Student: The site on this Paenibacillus macerans sensor histidine kinase is mostly strands, rich in arginine and other polar side chains. How does a nanobody grip a surface so well suited to water?

The target: MLVCLSTTLQYTVKNKRELVAFGDDIAWLKSYLHIMEQRYCGVFEARYELDLIPPDCKVPKMFLQPIVENAIIHGFALRTSGGLLRITGHEAEGALVFTVEDNGQGMDEETLASALNPEAPGVGMANVLNRIKLLYGEAYGVKSRSARDQGTRVTVRLPKRT

The starting nanobody: QVQLAESGGGLVQPGGSLRLSCSASGGIIYPYTEGWYRQAPGKQRELVASIYPSPNGATNYADSVKGRFTISRDNVEKRVYLEMNNLKPEDTAVYYCNADDGWDEYWGQGTQVTVSS

The two are predicted to dock like this:
Amino acid sequence: MLVCLSTTLQYTVKNKRELVAFGDDIAWLKSYLHIMEQRYCGVFEARYELDLIPPDCKVPKMFLQPIVENAIIHGFALRTSGGLLRITGHEAEGALVFTVEDNGQGMDEETLASALNPEAPGVGMANVLNRIKLLYGEAYGVKSRSARDQGTRVTVRLPKRT
Amino acid sequence: QVQLAESGGGLVQPGGSLRLSCSASGGIIYPYTEGWYRQAPGKQRELVASIYPSPNGATNYADSVKGRFTISRDNVEKRVYLEMNNLKPEDTAVYYCNADDGWDEYWGQGTQVTVSS
């Protein structure tokens, strides 16, 4: 727990409860992913479809970071090229819905269930889920879908707030 | 409210063919998977075929239909099809369209397929 949380936060100031404008947060994420594309020697590329999200909406600072890190580190671990990381967002029924989708190795049902356990190794997604539940309640959160060799989609649902 | 609707069911003789179609109304679904399930009287609902939308486009089939059924998707029309060839009496069932967007699952009301001589 503390190691995974520390790794997620080592990059930033210790303001993990801070709400920020989405436009600022996504600009940071895009810069981070550009660096990671270079570090991984073109194993993957990131694509964004986020035009439908108002940039002044408030989101938890760096809420997508652990999710994209999991996709890169675990989803593309065995891939040498052709990796695609798609980050999309839209509105649905008064909520913001974000997806992080990779075409990586994926997980079977048993492995996916373990990855969402907050007491297991690799707890980055569980930490994001817990933060969102603490801030906004049970109507919001994180869900994942995965299948072996079909990649993983992580879906984040937040309230729309400015 | 987003709803799925199936069409193309009916009565056909053994060895015949049918094409099922599915589309959404009342909104847009951003699917992670789409598929067809079937349920015969007195049996549990079973997966027939599934498809992962682009870019991968991977498909999966139940063993009982491999080589006879083909799932496909028209990404422009956002419709999912099931081509059913060489139909057998054991294919008789209600066929349901399904989509999973990563948060919710959506189901159609079903369309009857009857294979009888």

Tutor: It has to replace that water with close packing and hydrogen bonds. Every structure and binding effect here is computed, not measured. Numbering runs sequentially along each chain, without an antibody scheme. Each round builds on the parent, the best design so far, and only improvements carry forward.

Student: The first round combines Y52W in CDR2 with D101S and G102Q in CDR3. Y52 rests on target A147 and Q150, D101's backbone hydrogen-bonds to target R153, and G102 skims the strands. Is affinity gained or lost?

Tutor: Predicted affinity drops sharply, and no reliable pose emerges. Extra bulk at 52 or 102 may crowd the site, but the mutations can't be separated.

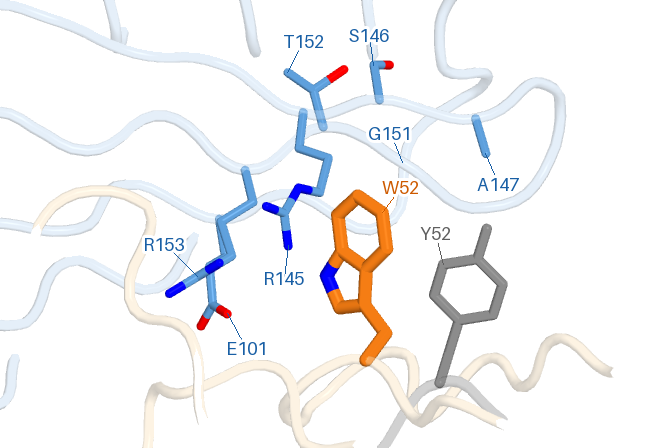
Y52W near target R145, A147 and R153, with the old side chain gray, the new one orange and the target blue. Here and below, any dashes link polar atoms that lie close in one sampled model; the text counts only contacts that most of the models share.

Student: Is binding preserved with N56L, D100Y and D101K? N56 brushes target N103 and Q150, D100 forms a salt bridge with target R145, and D101 bonds to R153.

Tutor: No, predicted binding is greatly reduced, with no convincing pose. Removing acids and adding lysine beside target arginines plausibly contributes.

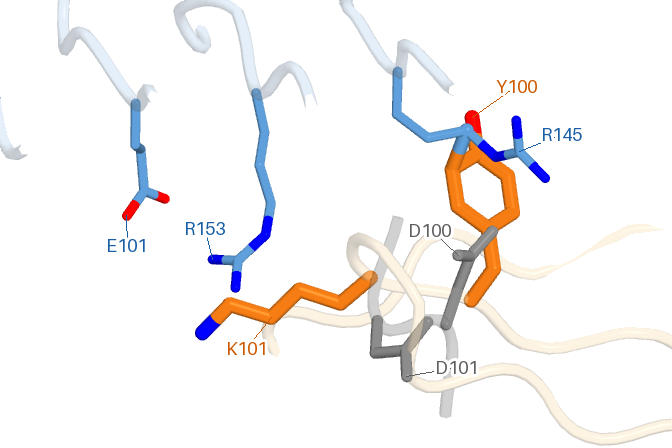
D100Y and D101K beside target E101, R145 and R153.

Student: In CDR1, Y30 lies against target H90, and the backbones of Y30 and P31 bond to target R153. What do Y30I and P31V do?

Tutor: They badly erode modelled binding, and the pose becomes uncertain. The two rings may help shape this loop.

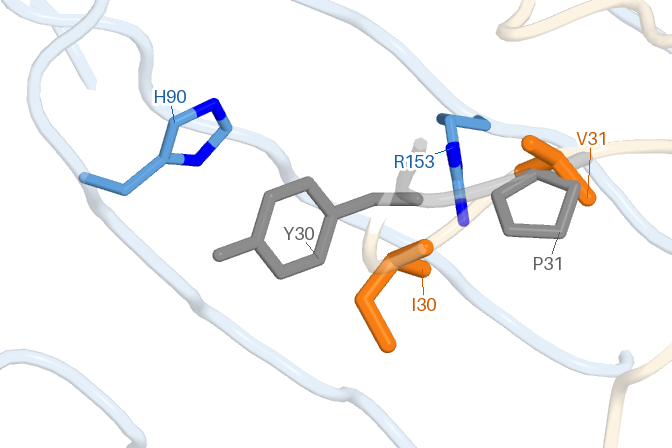
Y30I and P31V with target H90 and R153.

Student: With P31L alone, at that backbone contact with target R153, is the binder tighter or looser?

Tutor: Far looser, by prediction, with no dependable pose. Leucine keeps the bonding carbonyl, so proline's rigidity is probably what matters.

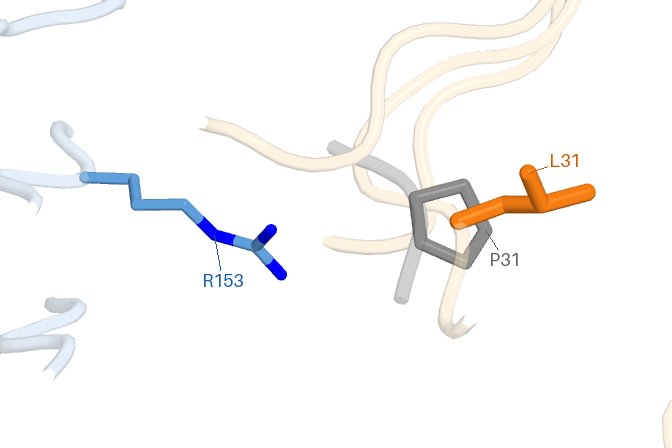
P31L beside target R153.

Student: Y32 packs against target R145, S146 and R153, and bonds to the backbone of A147 and G151. Does Y32L gain or lose affinity?

Tutor: It loses a great deal of predicted affinity and has no settled pose. Leucine lacks both the hydroxyl and the flat face that suits arginines.

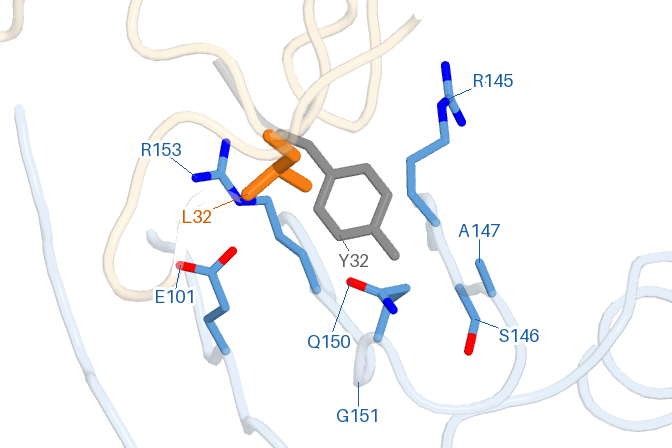
Y32L among target R145, S146, A147 and R153.

Student: N56 only grazes target N103 and Q150, as G102 does K143, R145, R153 and T155. Does binding survive N56R with G102P?

Tutor: No, it falls steeply in the model, leaving no trustworthy pose. Proline could distort CDR3, or arginine could be unwelcome near this basic surface.

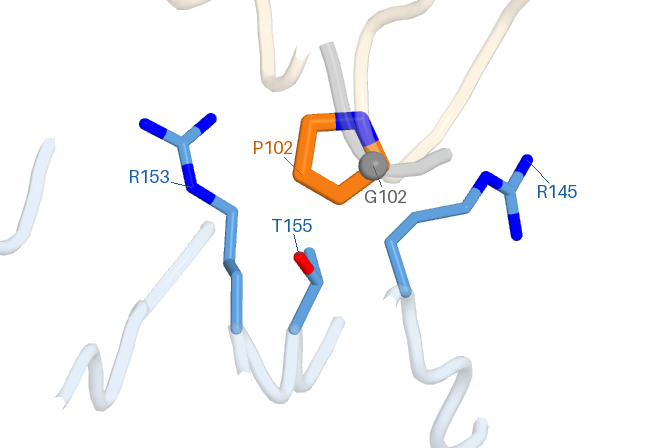
G102P near target R145, R153 and T155.

Student: Neither P53 nor S54 in CDR2 touches the target steadily. How do P53L and S54T change binding?

Tutor: They boost predicted binding, giving a new parent. T54 hydrogen-bonds to target Q150, and binder N56 now bonds to target D149's backbone. L53 makes no steady contact, so the pair may work by reshaping the loop.

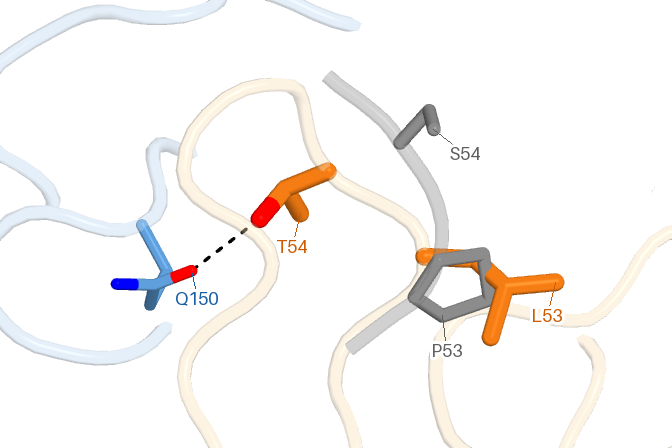
S54T and P53L with target Q150.

Student: Binder P55 sits against target N103. Is P55I tighter or looser?

Tutor: Tighter in the prediction, and it becomes the parent. I55 spreads across target L84, R86, E101, D102 and N103, and its backbone bonds to E101. Isoleucine likely helps by covering leucine and the carbon stems of polar side chains, while supplying the backbone NH that proline lacks. Binder L53's backbone also gains a bond to R153, though the binder's Y32 and D101 lose theirs to G151 and R153, respectively.

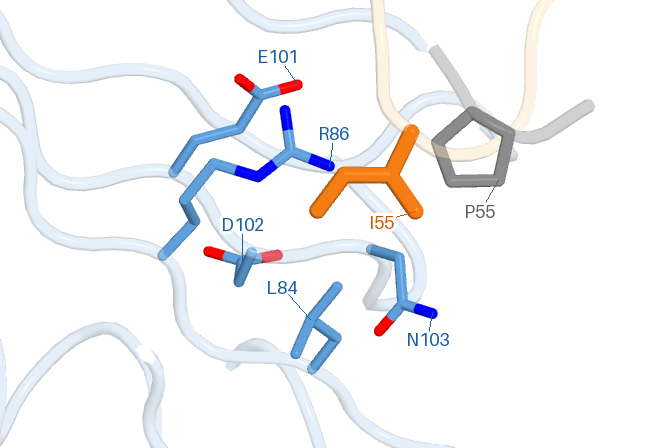
P55I with target L84, R86, E101, D102 and N103.

Student: Y30 still leans on target H90, its backbone bonded to R153. Gain or loss for Y30T?

Tutor: A loss of predicted affinity. The backbone bond remains but the H90 packing disappears, suggesting threonine is too short.

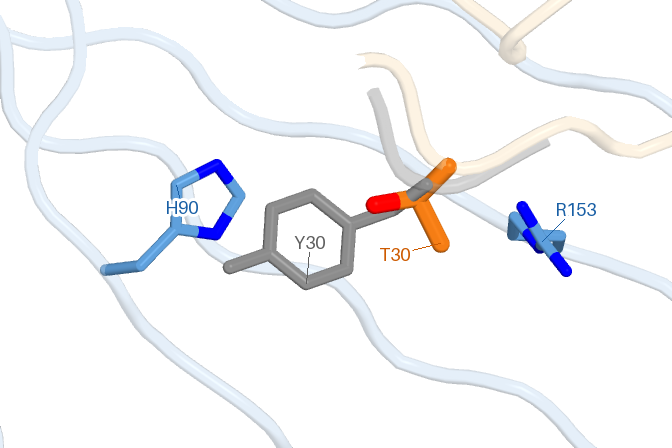
Y30T with target H90 and R153.

Student: T54 bonds to target Q150, and N56 to D149's backbone. Is binding preserved with T54D and N56D?

Tutor: No, computed binding is much weaker, without a credible pose. Although the site has many arginines, this loop lies near target E101 and D149, which may repel added acids.

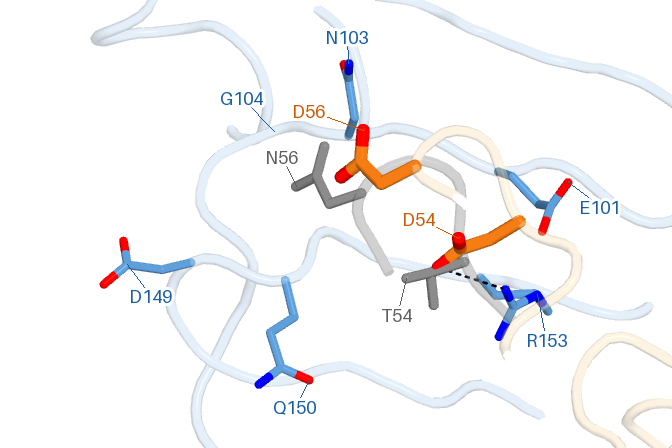
T54D and N56D near target E101, D149 and Q150.

Student: Y32 now touches target R145, R153 and A147's backbone, while N56 holds D149's backbone. What about Y32L with N56Q?

Tutor: They severely erode predicted binding. The pose shifts: L32 meets target K143 and S144 as well as the arginines, Q56 reaches Q150 and G151, and binder Y52 and T54 let go of Q150. New contacts evidently needn't compensate for displaced ones.

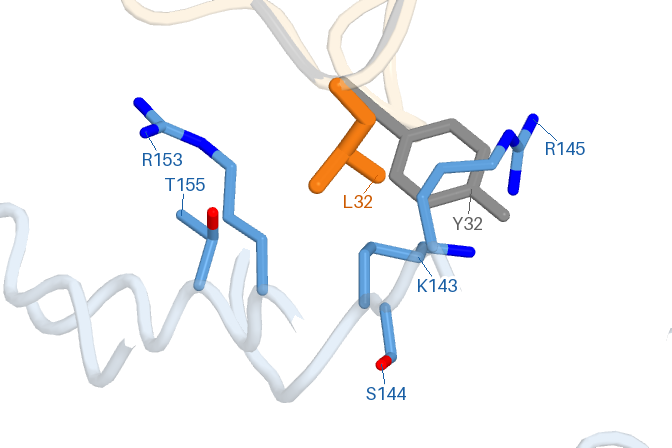
Y32L with target K143, S144, R145 and R153.

Student: And Y32Q alone, replacing the ring that lies against target R145 and R153: tighter or looser?

Tutor: Looser, the model says. Q32 keeps R153 and bonds to target T155, but loses R145 and A147. The backbones of binder Y30 and P31 also release R153. Neither a greasy nor a polar substitute seems to match tyrosine.

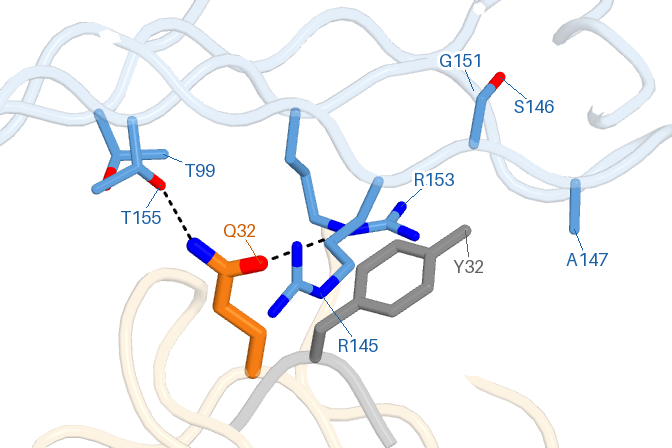
Y32Q among target R145, A147, R153 and T155.

Student: Now Y32Q comes with I55W and G57L. Y32 contacts those arginines, I55 covers the patch around target L84, and G57's backbone bonds to target Q150. Does affinity rise or fall?

Tutor: Predicted affinity falls far, and no firm pose remains. Y32Q is already costly, and the bulkier CDR2 residues may add crowding.

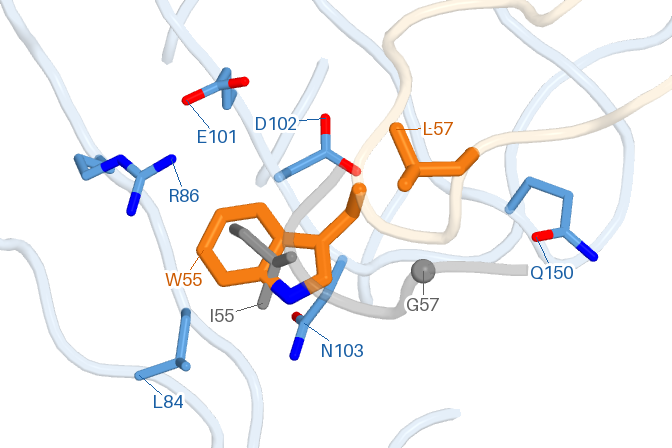
I55W and G57L near target L84, R86, N103 and Q150.

Student: Is binding maintained with G57A and D100F, given G57's bond to target Q150 and D100's salt bridge to R145?

Tutor: No, it is predicted to be much reduced. F100 touches R145 but cannot pair with its charge, and A57 loses Q150. Binder W103 also loses its bond to target K143. Any of these losses could matter, and a new salt bridge from binder D104 to target R157 doesn't make up for them.

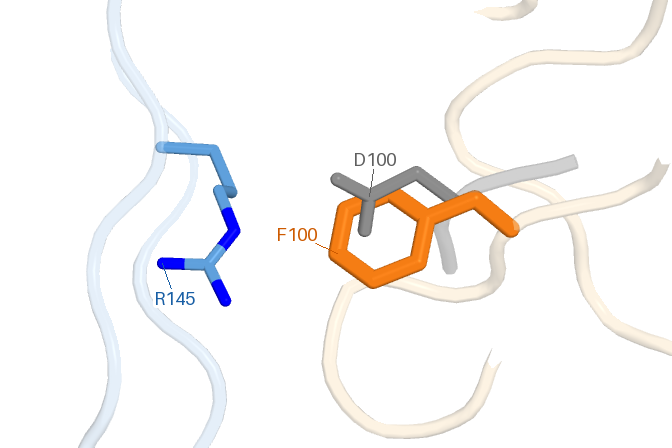
D100F beside target R145.

Student: N56 bonds to target D149's backbone, A58 hardly reaches Q150, and D104 in CDR3 has no steady partner. What do N56T, A58G and D104N do?

Tutor: They boost modelled binding, and this variant takes over as parent. T56 trades the D149 bond for packing against Q150, while G58 and N104 remain peripheral. The contacts don't clearly explain the gain or single out a mutation.

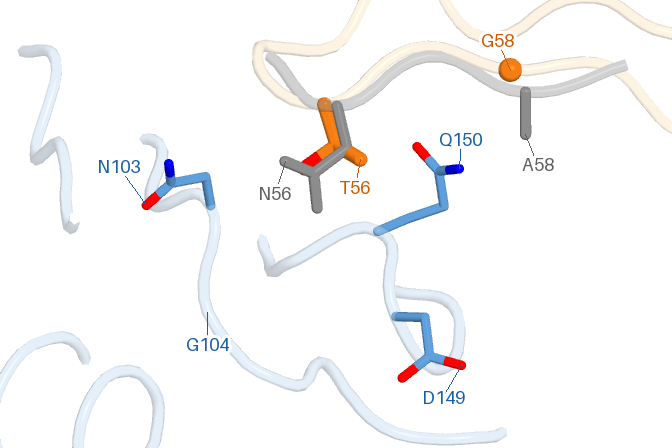
N56T and A58G near target N103, D149 and Q150.

Student: P31's backbone holds target R153, and I55 spans its patch, bonded to target E101. Are we tighter or looser with P31L and I55T?

Tutor: Much looser, as predicted by the model. The pose moves, L31 loses steady contact, and T55 retains only L84 and R86. P31L is damaging by itself earlier, so threonine's share is unclear.

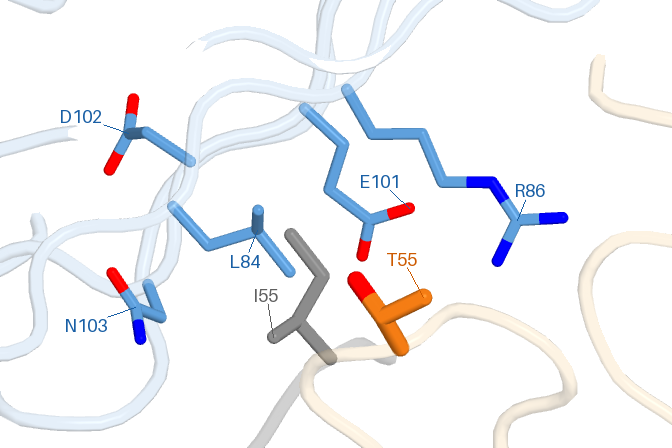
I55T with target L84, R86, E101 and N103.

Student: Y30 packs against target H90, and I55 against the stretch from L84 to N103. Do Y30F and I55Y gain or lose affinity?

Tutor: They lose predicted affinity. F30 keeps H90, but Y55 touches only L84 and N103 and loses the E101 bond. Despite some regained hydrogen bonds elsewhere, binder L53 releases target R153 and T56 leaves Q150. That points to a poor fit at 55, though it isn't isolated.

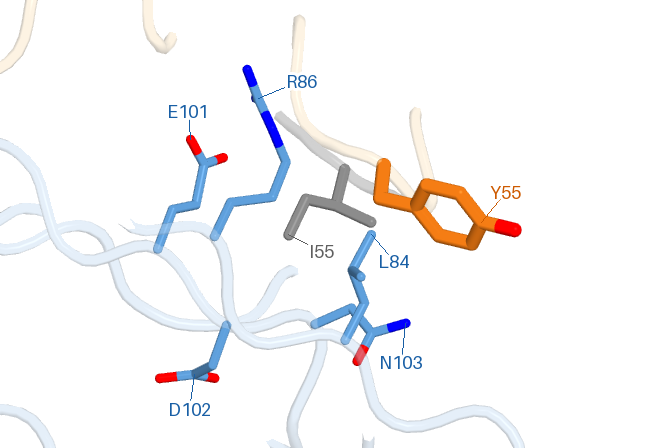
I55Y with target L84, R86, E101 and N103.

Student: Which design is best overall?

Tutor: The one carrying P53L, S54T, P55I, N56T, A58G and D104N. Its modelled interface is confident, and its predicted binding is far better than at the start.

Its sequence: QVQLAESGGGLVQPGGSLRLSCSASGGIIYPYTEGWYRQAPGKQRELVASIYLTITGGTNYADSVKGRFTISRDNVEKRVYLEMNNLKPEDTAVYYCNADDGWNEYWGQGTQVTVSS

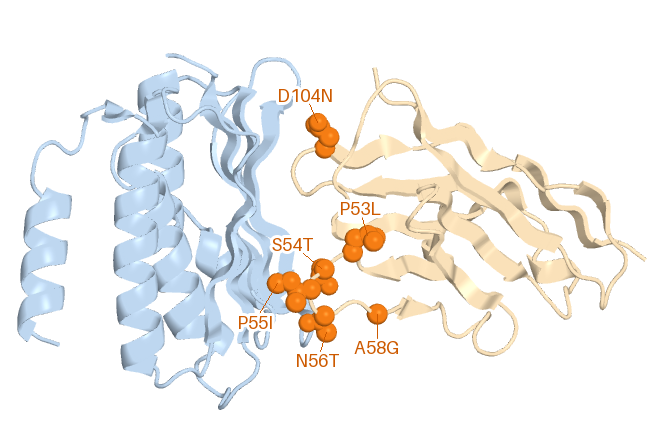
The final complex, with the target pale blue, the binder pale orange and side chains that differ from the start as orange spheres.

Student: So what does this target want?

Tutor: In CDR1, the predictions favor an aromatic ring at 30 against target H90, proline at 31, and tyrosine at 32 against R145 and R153. In CDR2, they favor isoleucine at 55 over the L84 patch, with Y52, the small neutral T54 and T56, and G57 gathered around target Q150. In CDR3, the best design keeps D100 paired with target R145, and W103, never mutated, lying across the strands at K143, T155 and R157.

They argue against replacing the rings at 30 to 32 with non-aromatic side chains such as threonine, leucine or glutamine. On weaker evidence from combined mutations, they also disfavor acids at 54 and 56, large aromatics at 55, replacing the glycines at 57 and 102, and giving up the charge at 100.